Antibody Fv variants against polyhydroxyalkanoic acid system protein

The target was polyhydroxyalkanoic acid system protein: MSVIDVHRAHSLDKAHAREAAETLAQDLSRQFDVNYQWEGDVLRFKRSGVRGQLTIDHNDLHIHLELGMLLRPFKSRIEQEIHSQLDQIIQA

The starting Fv, with its heavy (H:) and light (L:) chains each numbered sequentially: VH: QVQLVQSGAEVKKPGASVKVSCKAFGYNLTLYLIHWVRQAPGQGLEWVGWIFWDTGQTNYAQKFQGRVTMTRDTSISTAYMELSRLRSDDTAVYYCARSKLFPSANDIWGQGTMVTVSS VL: DIQMTQSPSSVSASVGDRVTIACRASESVGGNLNWYQQRPGKAPQLLIYAKNNLYSGVPSRFSGSGSGTDFTLTINSLQPEDFATYYCQQFYQLPVTFGGGTKLEIK

The predicted pose of the binder on its target:
Amino acid sequence: MSVIDVHRAHSLDKAHAREAAETLAQDLSRQFDVNYQWEGDVLRFKRSGVRGQLTIDHNDLHIHLELGMLLRPFKSRIEQEIHSQLDQIIQA
Amino acid sequence: QVQLVQSGAEVKKPGASVKVSCKAFGYNLTLYLIHWVRQAPGQGLEWVGWIFWDTGQTNYAQKFQGRVTMTRDTSISTAYMELSRLRSDDTAVYYCARSKLFPSANDIWGQGTMVTVSS
Amino acid sequence: DIQMTQSPSSVSASVGDRVTIACRASESVGGNLNWYQQRPGKAPQLLIYAKNNLYSGVPSRFSGSGSGTDFTLTINSLQPEDFATYYCQQFYQLPVTFGGGTKLEIK
């Protein structure tokens, strides 16, 4: 199992951090055909073959994705895309 | 309108090579796989392989390893499949089809390219 | 390789009938099972992805079910345009493999 584990520091208040997380989840949903839902302050991705969550903390966004065998060759490109989207969402 | 448009029918002799093109219209293919799937006359669907549009990484079914090459030209939004050392049992319609990285299904297909291999 | 076995290989039915088509994998494919429709002389078209999700624009009379190794495509109230060949596909591991197809013919 390959794991993507990304931390991104932020200075957003809780409401804006939640909006940023939702925007990232919508982008990932479009690109990887995954569904997501909130469970408290954790956003969970629910789809066969991909398991993941996005956790909001006071000053950190944490994305944890577990990749099945087919996605292992693409791990670094997927991680790069997540960083790129976070750059757009957080720094905008 | 999202479309994949393939090159025209080909007639080849055994031992030759064929190169089929697949041009994408109306979308960005950055995080998509382009698959090639063939169908011999009266037969089912057989996966040949894929190319990852963004990096050019490929994966081929073992049956075609060493005879197939998949490439793409990002400047003209076109993917290619080249099959060498053709045999009569390579006669088939060759389709290109896209999918997302994962989970994936082939949501858009080209119209198919008939490749006939005969003496 | 994961072998996909479809049954029946052909079925005759009338407009308005309910038809089920089975697809069995030689090993578990989780939920990564797709269904395609192919009309004569045309490219395959996606009907259902990830076992039970209807693709955009596909009529609700189509549905998918199953898990693990056993999957079913159901067509309720057949229409004239549904007479075609249907293929299942696993996209769980490489190589990607398809079932042998089920031809649905007008009775």
């Amino acid at each position: 199992m390959s794991v993507i584990d990304v931390h991104r520091a932020h200075s957003l208040d809780k409401a804006h951090a939640r909006e940023a997380a939702e925007t990232l989840a919508q982008d990932l949903s479009r690109q990887f055909d995954v569904n997501y839902q909130w469970e408290g302050d954790v956003l969970r991705f629910k789809r066969s073959g991909v398991r993941g969550q996005l956790t909001i903390d006071h000053n950190d966004l944490h994305i944890h994705l577990e990749l099945g065998m087919l996605l292992r060759p693409f791990k670094s490109r997927i991680e790069q895309e997540i960083h790129s989207q976070l750059d757009q969402i957080i720094q905008a | 309108q999202v479309q994949l448009v393939q090159s025209g029918a080909e007639v080849k002799k055994p031992g030759a090579s064929v190169k089929v093109s697949c041009k994408a219209f109306g979308y960005n293919l950055t995080l998509y796989l382009i698959h090639w799937v063939r169908q011999a006359p009266g037969q089912g669907l057989e996966w040949v392989g894929w190319i990852f549009w963004d990096t050019g990484q490929t994966n081929y079914a073992q049956k075609f390893q060493g005879r197939v090459t998949m490439t793409r030209d990002t400047s003209i939004s076109t993917a290619y499949m080249e099959l060498s050392r053709l045999r009569s049992d390579d006669t088939a319609v060759y389709y290109c089809a896209r999918s997302k990285l994962f989970p994936s299904a082939n949501d858009i297909w080209g119209q198919g390219t008939m490749v006939t291999v005969s003496s | 390789d994961i072998q996909m076995t479809q049954s029946p290989s052909s079925v005759s039915a009338s407009v308005g009938d309910r038809v089920t088509i089975a697809c069995r994998a030689s090993e578990s494919v989780g939920g990564n099972l797709n269904w395609y429709q192919q009309r004569p002389g045309k490219a395959p078209q996606l009907l259902i992805y990830a076992k039970n999700n209807l693709y955009s624009g596909v009529p609700s009379r189509f549905s998918g079910s199953g898990s693990g190794t056993d999957f079913t495509l159901t067509i309720n109230s057949l229409q004239p345009e549904d007479f075609a060949t249907y293929y299942c596909q696993q996209f769980y591991q490489l190589p990607v493999t398809f079932g042998g197809g089920t031809k649905l013919e007008i009775k």

Every structure and binding effect described here was predicted by computation, and none was measured.

In trial 1, L:N32Y yielded a binder predicted to be about equivalent to the starting design, which remained the parent. L:Asn32 in CDR-L1 had only grazed the target's Ser48, whereas tyrosine reached the backbone of neighboring Gly49 with a hydrogen bond. That added bond brought no evident benefit.

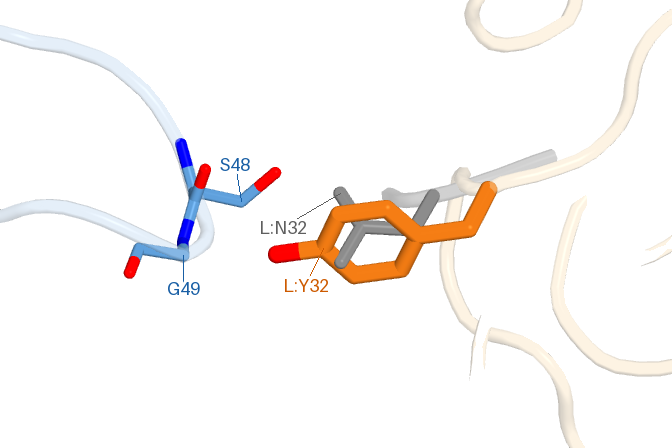
L:N32Y, with the old side chain in gray, the new one in orange, and target residues Ser48 and Gly49 in blue. Only one of the repeated predictions is pictured each time, with dashes for its possible hydrogen bonds; some don't hold up in repeat predictions, and the text doesn't count them.

Introducing H:F102L in trial 2 raised predicted affinity. H:Phe102 in CDR-H3 had rested against target Val50 and Leu71; leucine kept both and added Phe32, Arg47 and Gly49, suggesting that a smaller, branched side chain fitted this surface better than a rigid ring. H:Thr55 also gained contact with target Arg77 and H:Leu101 with Leu71, while H:Leu94's light-chain surroundings were not involved in those gains and L:Leu94 left target Leu70. This variant became the parent.

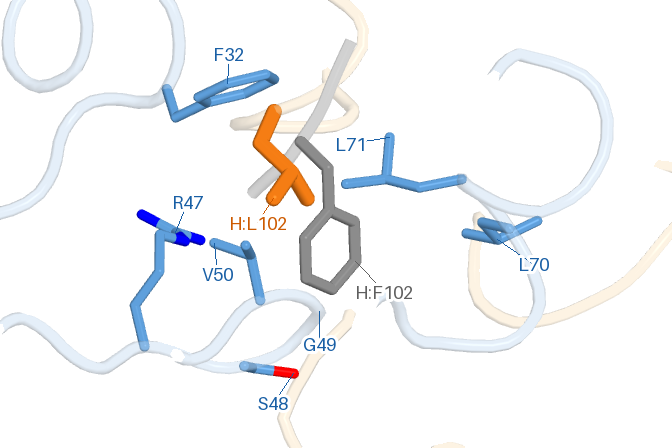
H:F102L among target residues Phe32, Arg47, Gly49, Val50 and Leu71.

For the H:D54E variant in trial 3, the interface was predicted to bind far worse. Both aspartate and glutamate at this CDR-H2 position lay against target Arg77 and formed a salt bridge with it. H:Thr55 lost its contact with that arginine, although H:Leu31 and L:Phe91 gained packing. The extra methylene may have disturbed the local geometry, but the contacts did not account for so large a loss.

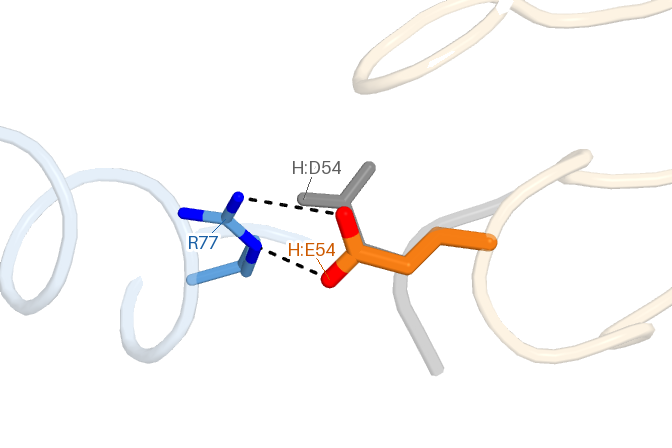
H:D54E beside target Arg77.

The computed effect of H:L101F on binding, in trial 4, was strongly unfavorable. H:Leu101 in CDR-H3 had nestled among target Leu71, Phe74 and Ile78. The phenylalanine variant could not be placed reliably on the target, so its contacts were unknown; the ring may have been a poor match for this hydrophobic site.

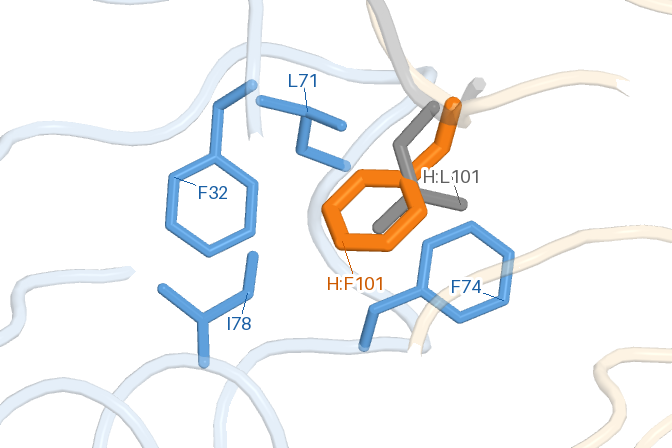
H:L101F with target residues Phe32, Leu71, Phe74 and Ile78.

Variant L:F91H, in trial 5, showed essentially no change in predicted affinity and was not kept. Either ring at this CDR-L3 position only brushed target Leu70, which probably explains why a more polar one was tolerated. H:Leu102 lost contact with target Phe32 at no apparent cost.

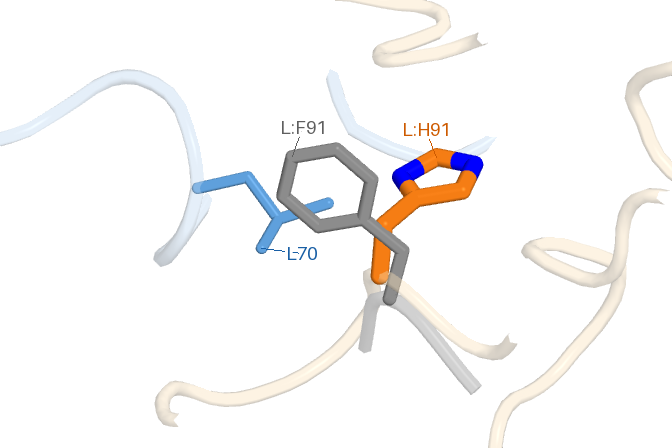
L:F91H near target Leu70.

Applied in trial 6, L:Y92G yielded a binder predicted to be tighter, and it became the parent. This CDR-L3 position made only marginal contact with target Leu70 before and after. Elsewhere, H:Leu31 gained packing on target Arg77, while H:Leu102 lost it on Phe32 and Val50. These contacts did not explain the gain, though removing the ring may have let the loop settle more comfortably.

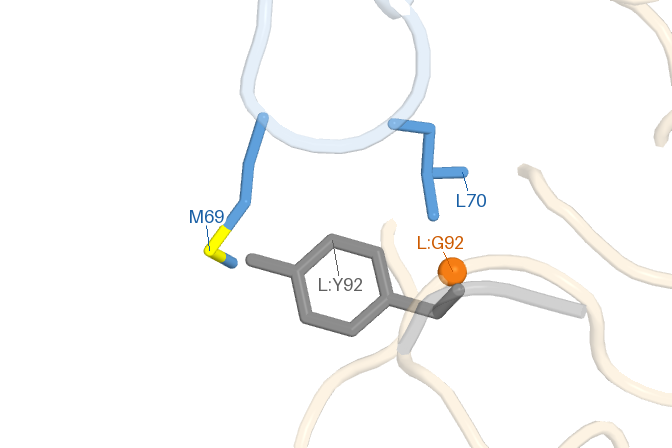
L:Y92G near target Met69 and Leu70.

Introducing H:L102F in trial 7 lowered predicted affinity. In this parent H:Leu102 touched target Gly49, Leu70 and Leu71, and the restored phenylalanine kept only Leu71. Leucine, now favored in two backgrounds, stayed.

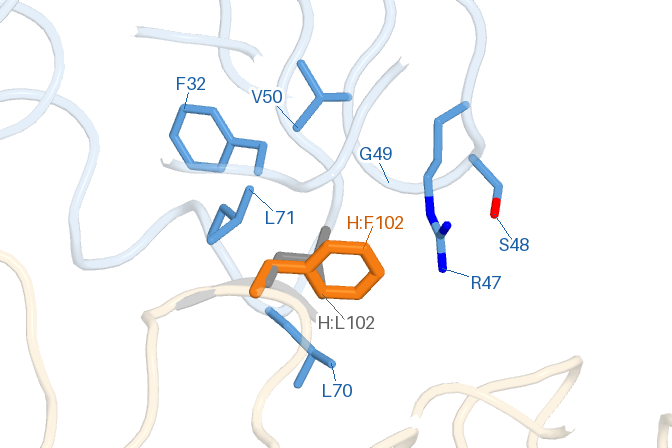
H:L102F with target residues including Gly49, Val50, Leu70 and Leu71.

With H:L101Y + L:N32T in trial 8, the modelled interface bound far worse. The parent had H:Leu101 against target Leu71, Phe74 and Ile78, and L:Asn32 at the edge of Ser48; the variant gave no dependable bound structure. The two substitutions were not separated, but trial 4 made the aromatic ring at H:101 the likelier cause.

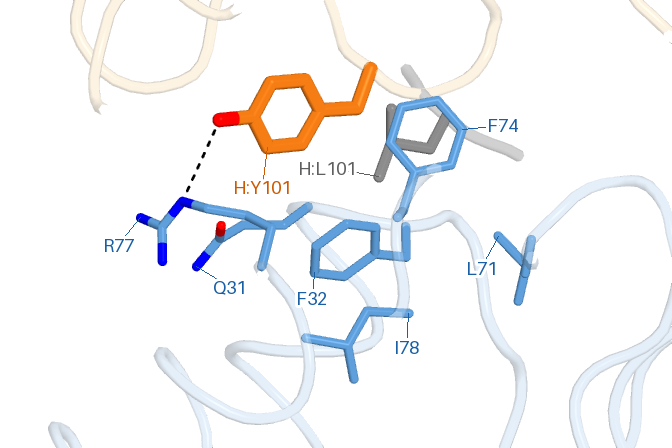
H:L101Y with target residues including Phe32, Leu71, Phe74 and Ile78.

In trial 9, the predicted effect of H:D54Q was strongly unfavorable. Neutral glutamine gave up the salt bridge that H:Asp54 had made with target Arg77 and scarcely met that residue. Together with the glutamate result, this suggested that the position needed both a negative charge and a short side chain.

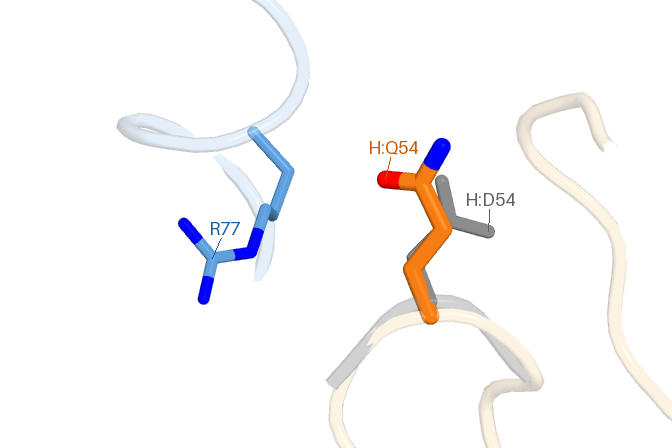
H:D54Q beside target Arg77.

Variant H:L101V, assessed in trial 10, showed a large loss in predicted affinity. Valine still met target Leu71 and Phe74 but no longer reached Ile78, and H:Leu31 lost contact with target Gln31. Since both shorter and bulkier replacements had fared badly, the site appeared to select for leucine's length and shape as well as its hydrophobicity.

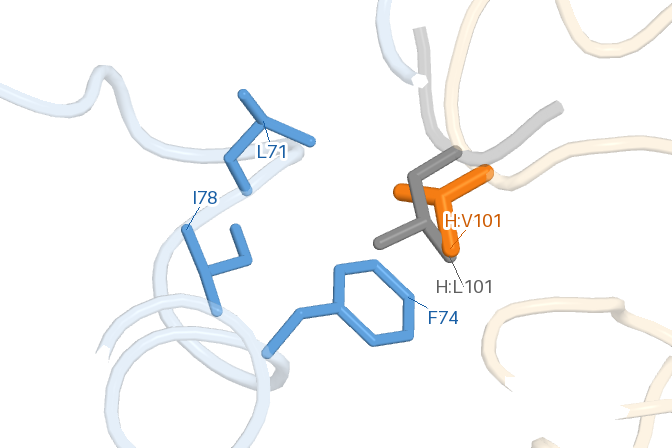
H:L101V among target Leu71, Phe74 and Ile78.

H:P103R, applied in trial 11, yielded a binder predicted to be much looser. H:Pro103 in CDR-H3 had lain against target Asp33. Arginine kept that contact and added a salt bridge, while H:Leu31 and H:Leu102 gained packing on target Phe32, and L:Leu94 on Leu70. Nothing in these contacts explained the loss; proline may have been holding the loop in a useful shape.

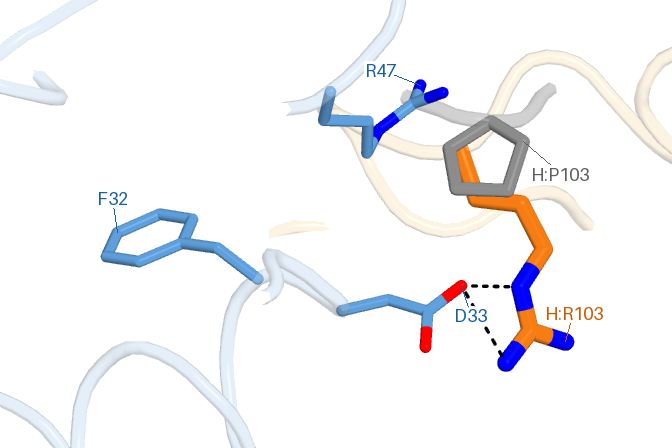
H:P103R with target Phe32, Asp33 and Arg47.

Introducing H:K100R in trial 12 kept predicted affinity about level, and the parent stood. H:Lys100 in CDR-H3 had hydrogen-bonded to the backbone of target Arg30, whereas arginine leaned on Gln31 instead. H:Leu31 also lost contact with target Arg77. Either long, basic side chain seemed acceptable beside this helix.

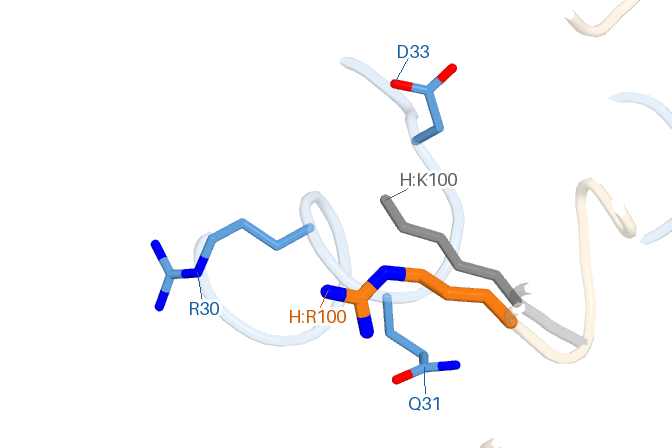
H:K100R with target Arg30, Gln31 and Asp33.

For H:L31E + H:P103F in trial 13, the interface was predicted to bind far worse. H:Leu31 in CDR-H1 had contacted target Gln31, Arg77 and Glu81, and H:Pro103 had contacted Asp33, but the variant's position on the target was too uncertain to interpret. Repulsion between the new glutamate and target Glu81 was plausible, as was loss of proline's rigidity, and neither substitution could be singled out.

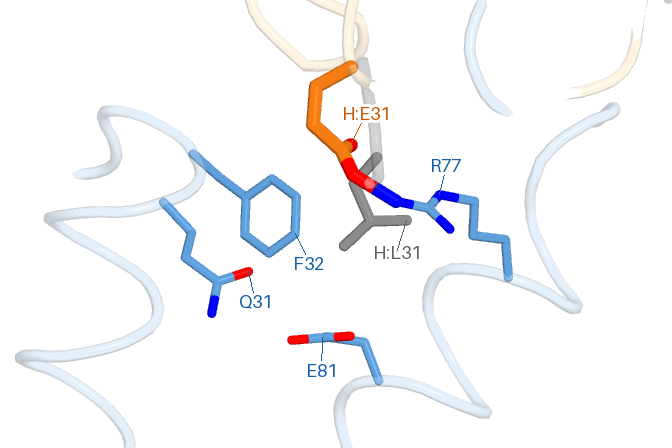
H:L31E with target Gln31, Phe32, Arg77 and Glu81.

In trial 14, the computed effect of L:A50E + L:Q93V was favorable, and the pair entered the parent. L:Ala50 in CDR-L2 had hardly reached target Arg47, while glutamate formed a salt bridge with it. In CDR-L3, L:Gln93 had grazed target Leu70, and valine made no consistent contact. H:Leu102 regained target Val50, and H:Leu31 lost Arg77. The new charge pair was the likelier source of the gain, although it was not tested alone.

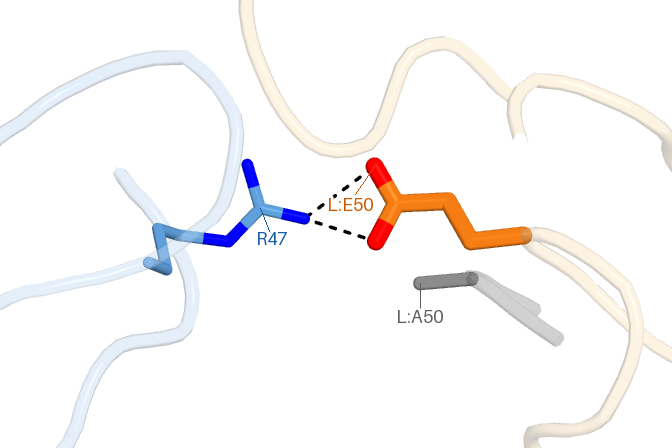
L:A50E beside target Arg47.

Variant H:F52L + L:E50A, in trial 15, showed a large loss in predicted affinity. H:Phe52 in CDR-H2 had spanned target Phe74 and Arg77, but leucine met only Phe74. Alanine at L:50 removed the salt bridge to target Arg47, and H:Leu102 lost Val50. New contacts from H:Gln57 to target Pro73 and Phe74, and from L:Leu94 to Leu70, did not compensate. Each substitution removed an interaction, so both may have contributed.

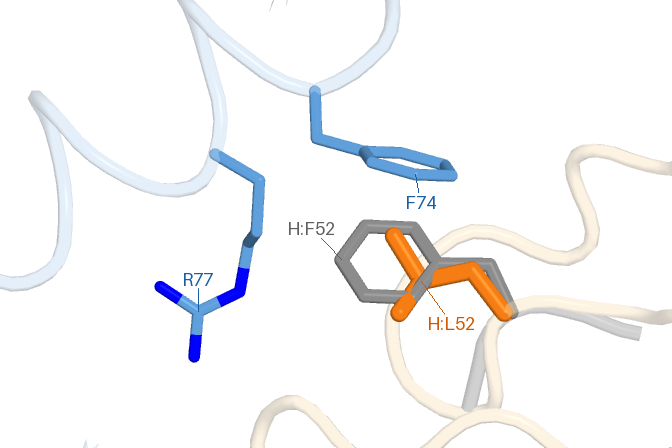
H:F52L with target Phe74 and Arg77.

H:Q57I + L:V93Q, applied in trial 16, yielded a binder predicted to be about equivalent to the parent, which was retained. Isoleucine in CDR-H2 packed against target Pro73 and Phe74, which H:Gln57 had only skimmed, and neither residue at L:93 held a contact with the target. Unless the two effects cancelled, L:Val93 mattered little, consistent with L:Glu50 supplying the gain in trial 14.

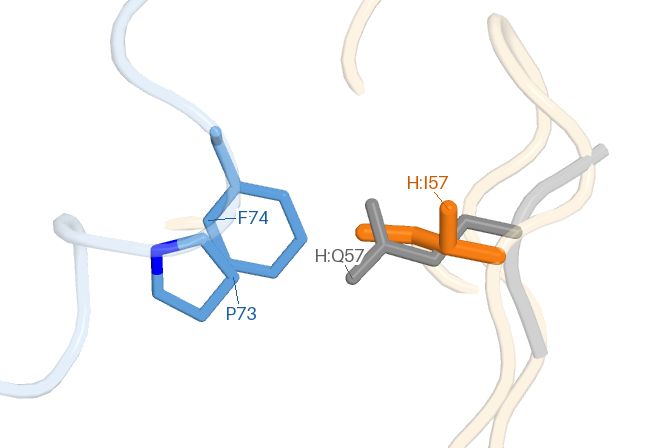
H:Q57I with target Pro73 and Phe74.

The best design was that of trial 14, carrying H:F102L + L:A50E + L:Y92G + L:Q93V. It was predicted to bind far better than the start, and its interface was modelled with confidence.

Its sequence was: VH: QVQLVQSGAEVKKPGASVKVSCKAFGYNLTLYLIHWVRQAPGQGLEWVGWIFWDTGQTNYAQKFQGRVTMTRDTSISTAYMELSRLRSDDTAVYYCARSKLLPSANDIWGQGTMVTVSS VL: DIQMTQSPSSVSASVGDRVTIACRASESVGGNLNWYQQRPGKAPQLLIYEKNNLYSGVPSRFSGSGSGTDFTLTINSLQPEDFATYYCQQFGVLPVTFGGGTKLEIK

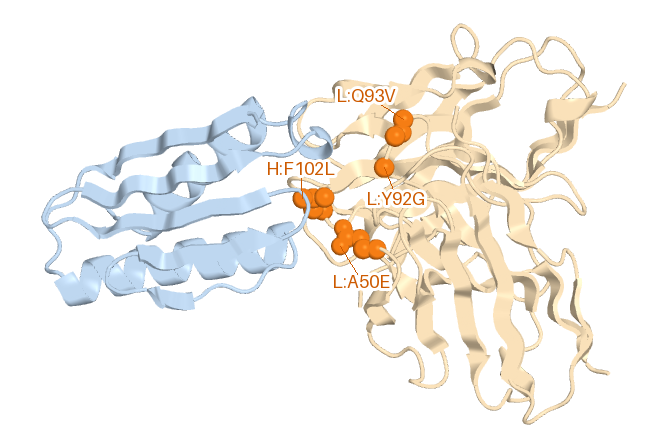
The whole final complex, with the target in pale blue, the binder in pale orange, and side chains that differ from the start as orange spheres.

Overall, the predictions favored a closely fitted hydrophobic center flanked by acidic residues facing the target's arginines. In CDR-H3 they favored leucine at H:101, against target Leu71, Phe74 and Ile78, and at H:102, against Gly49, Val50 and Leu71, followed by proline at H:103 beside Asp33. H:Leu33, H:Trp50 and H:Phe52 gathered around target Phe74, and H:Leu31 lay against Gln31 and Glu81, though none of these was varied alone. The preferred charge partners were aspartate at H:54 for target Arg77 and, less directly established, glutamate at L:50 for Arg47. H:Thr55 added packing on target Arg77, framework L:Tyr49 hydrogen-bonded to Asp33, and H:100 accepted lysine or arginine. Glycine was favored over tyrosine at L:92.

The predictions argued against aromatic rings at H:101 or H:102, shortening H:101 to valine, replacing H:Asp54 with a longer acid or amide, and giving up H:Pro103. Extra contacts at L:32 and H:57 brought no evident gain, and a new salt bridge at H:103 came with a large predicted loss, so added contacts alone were a poor guide to a better design.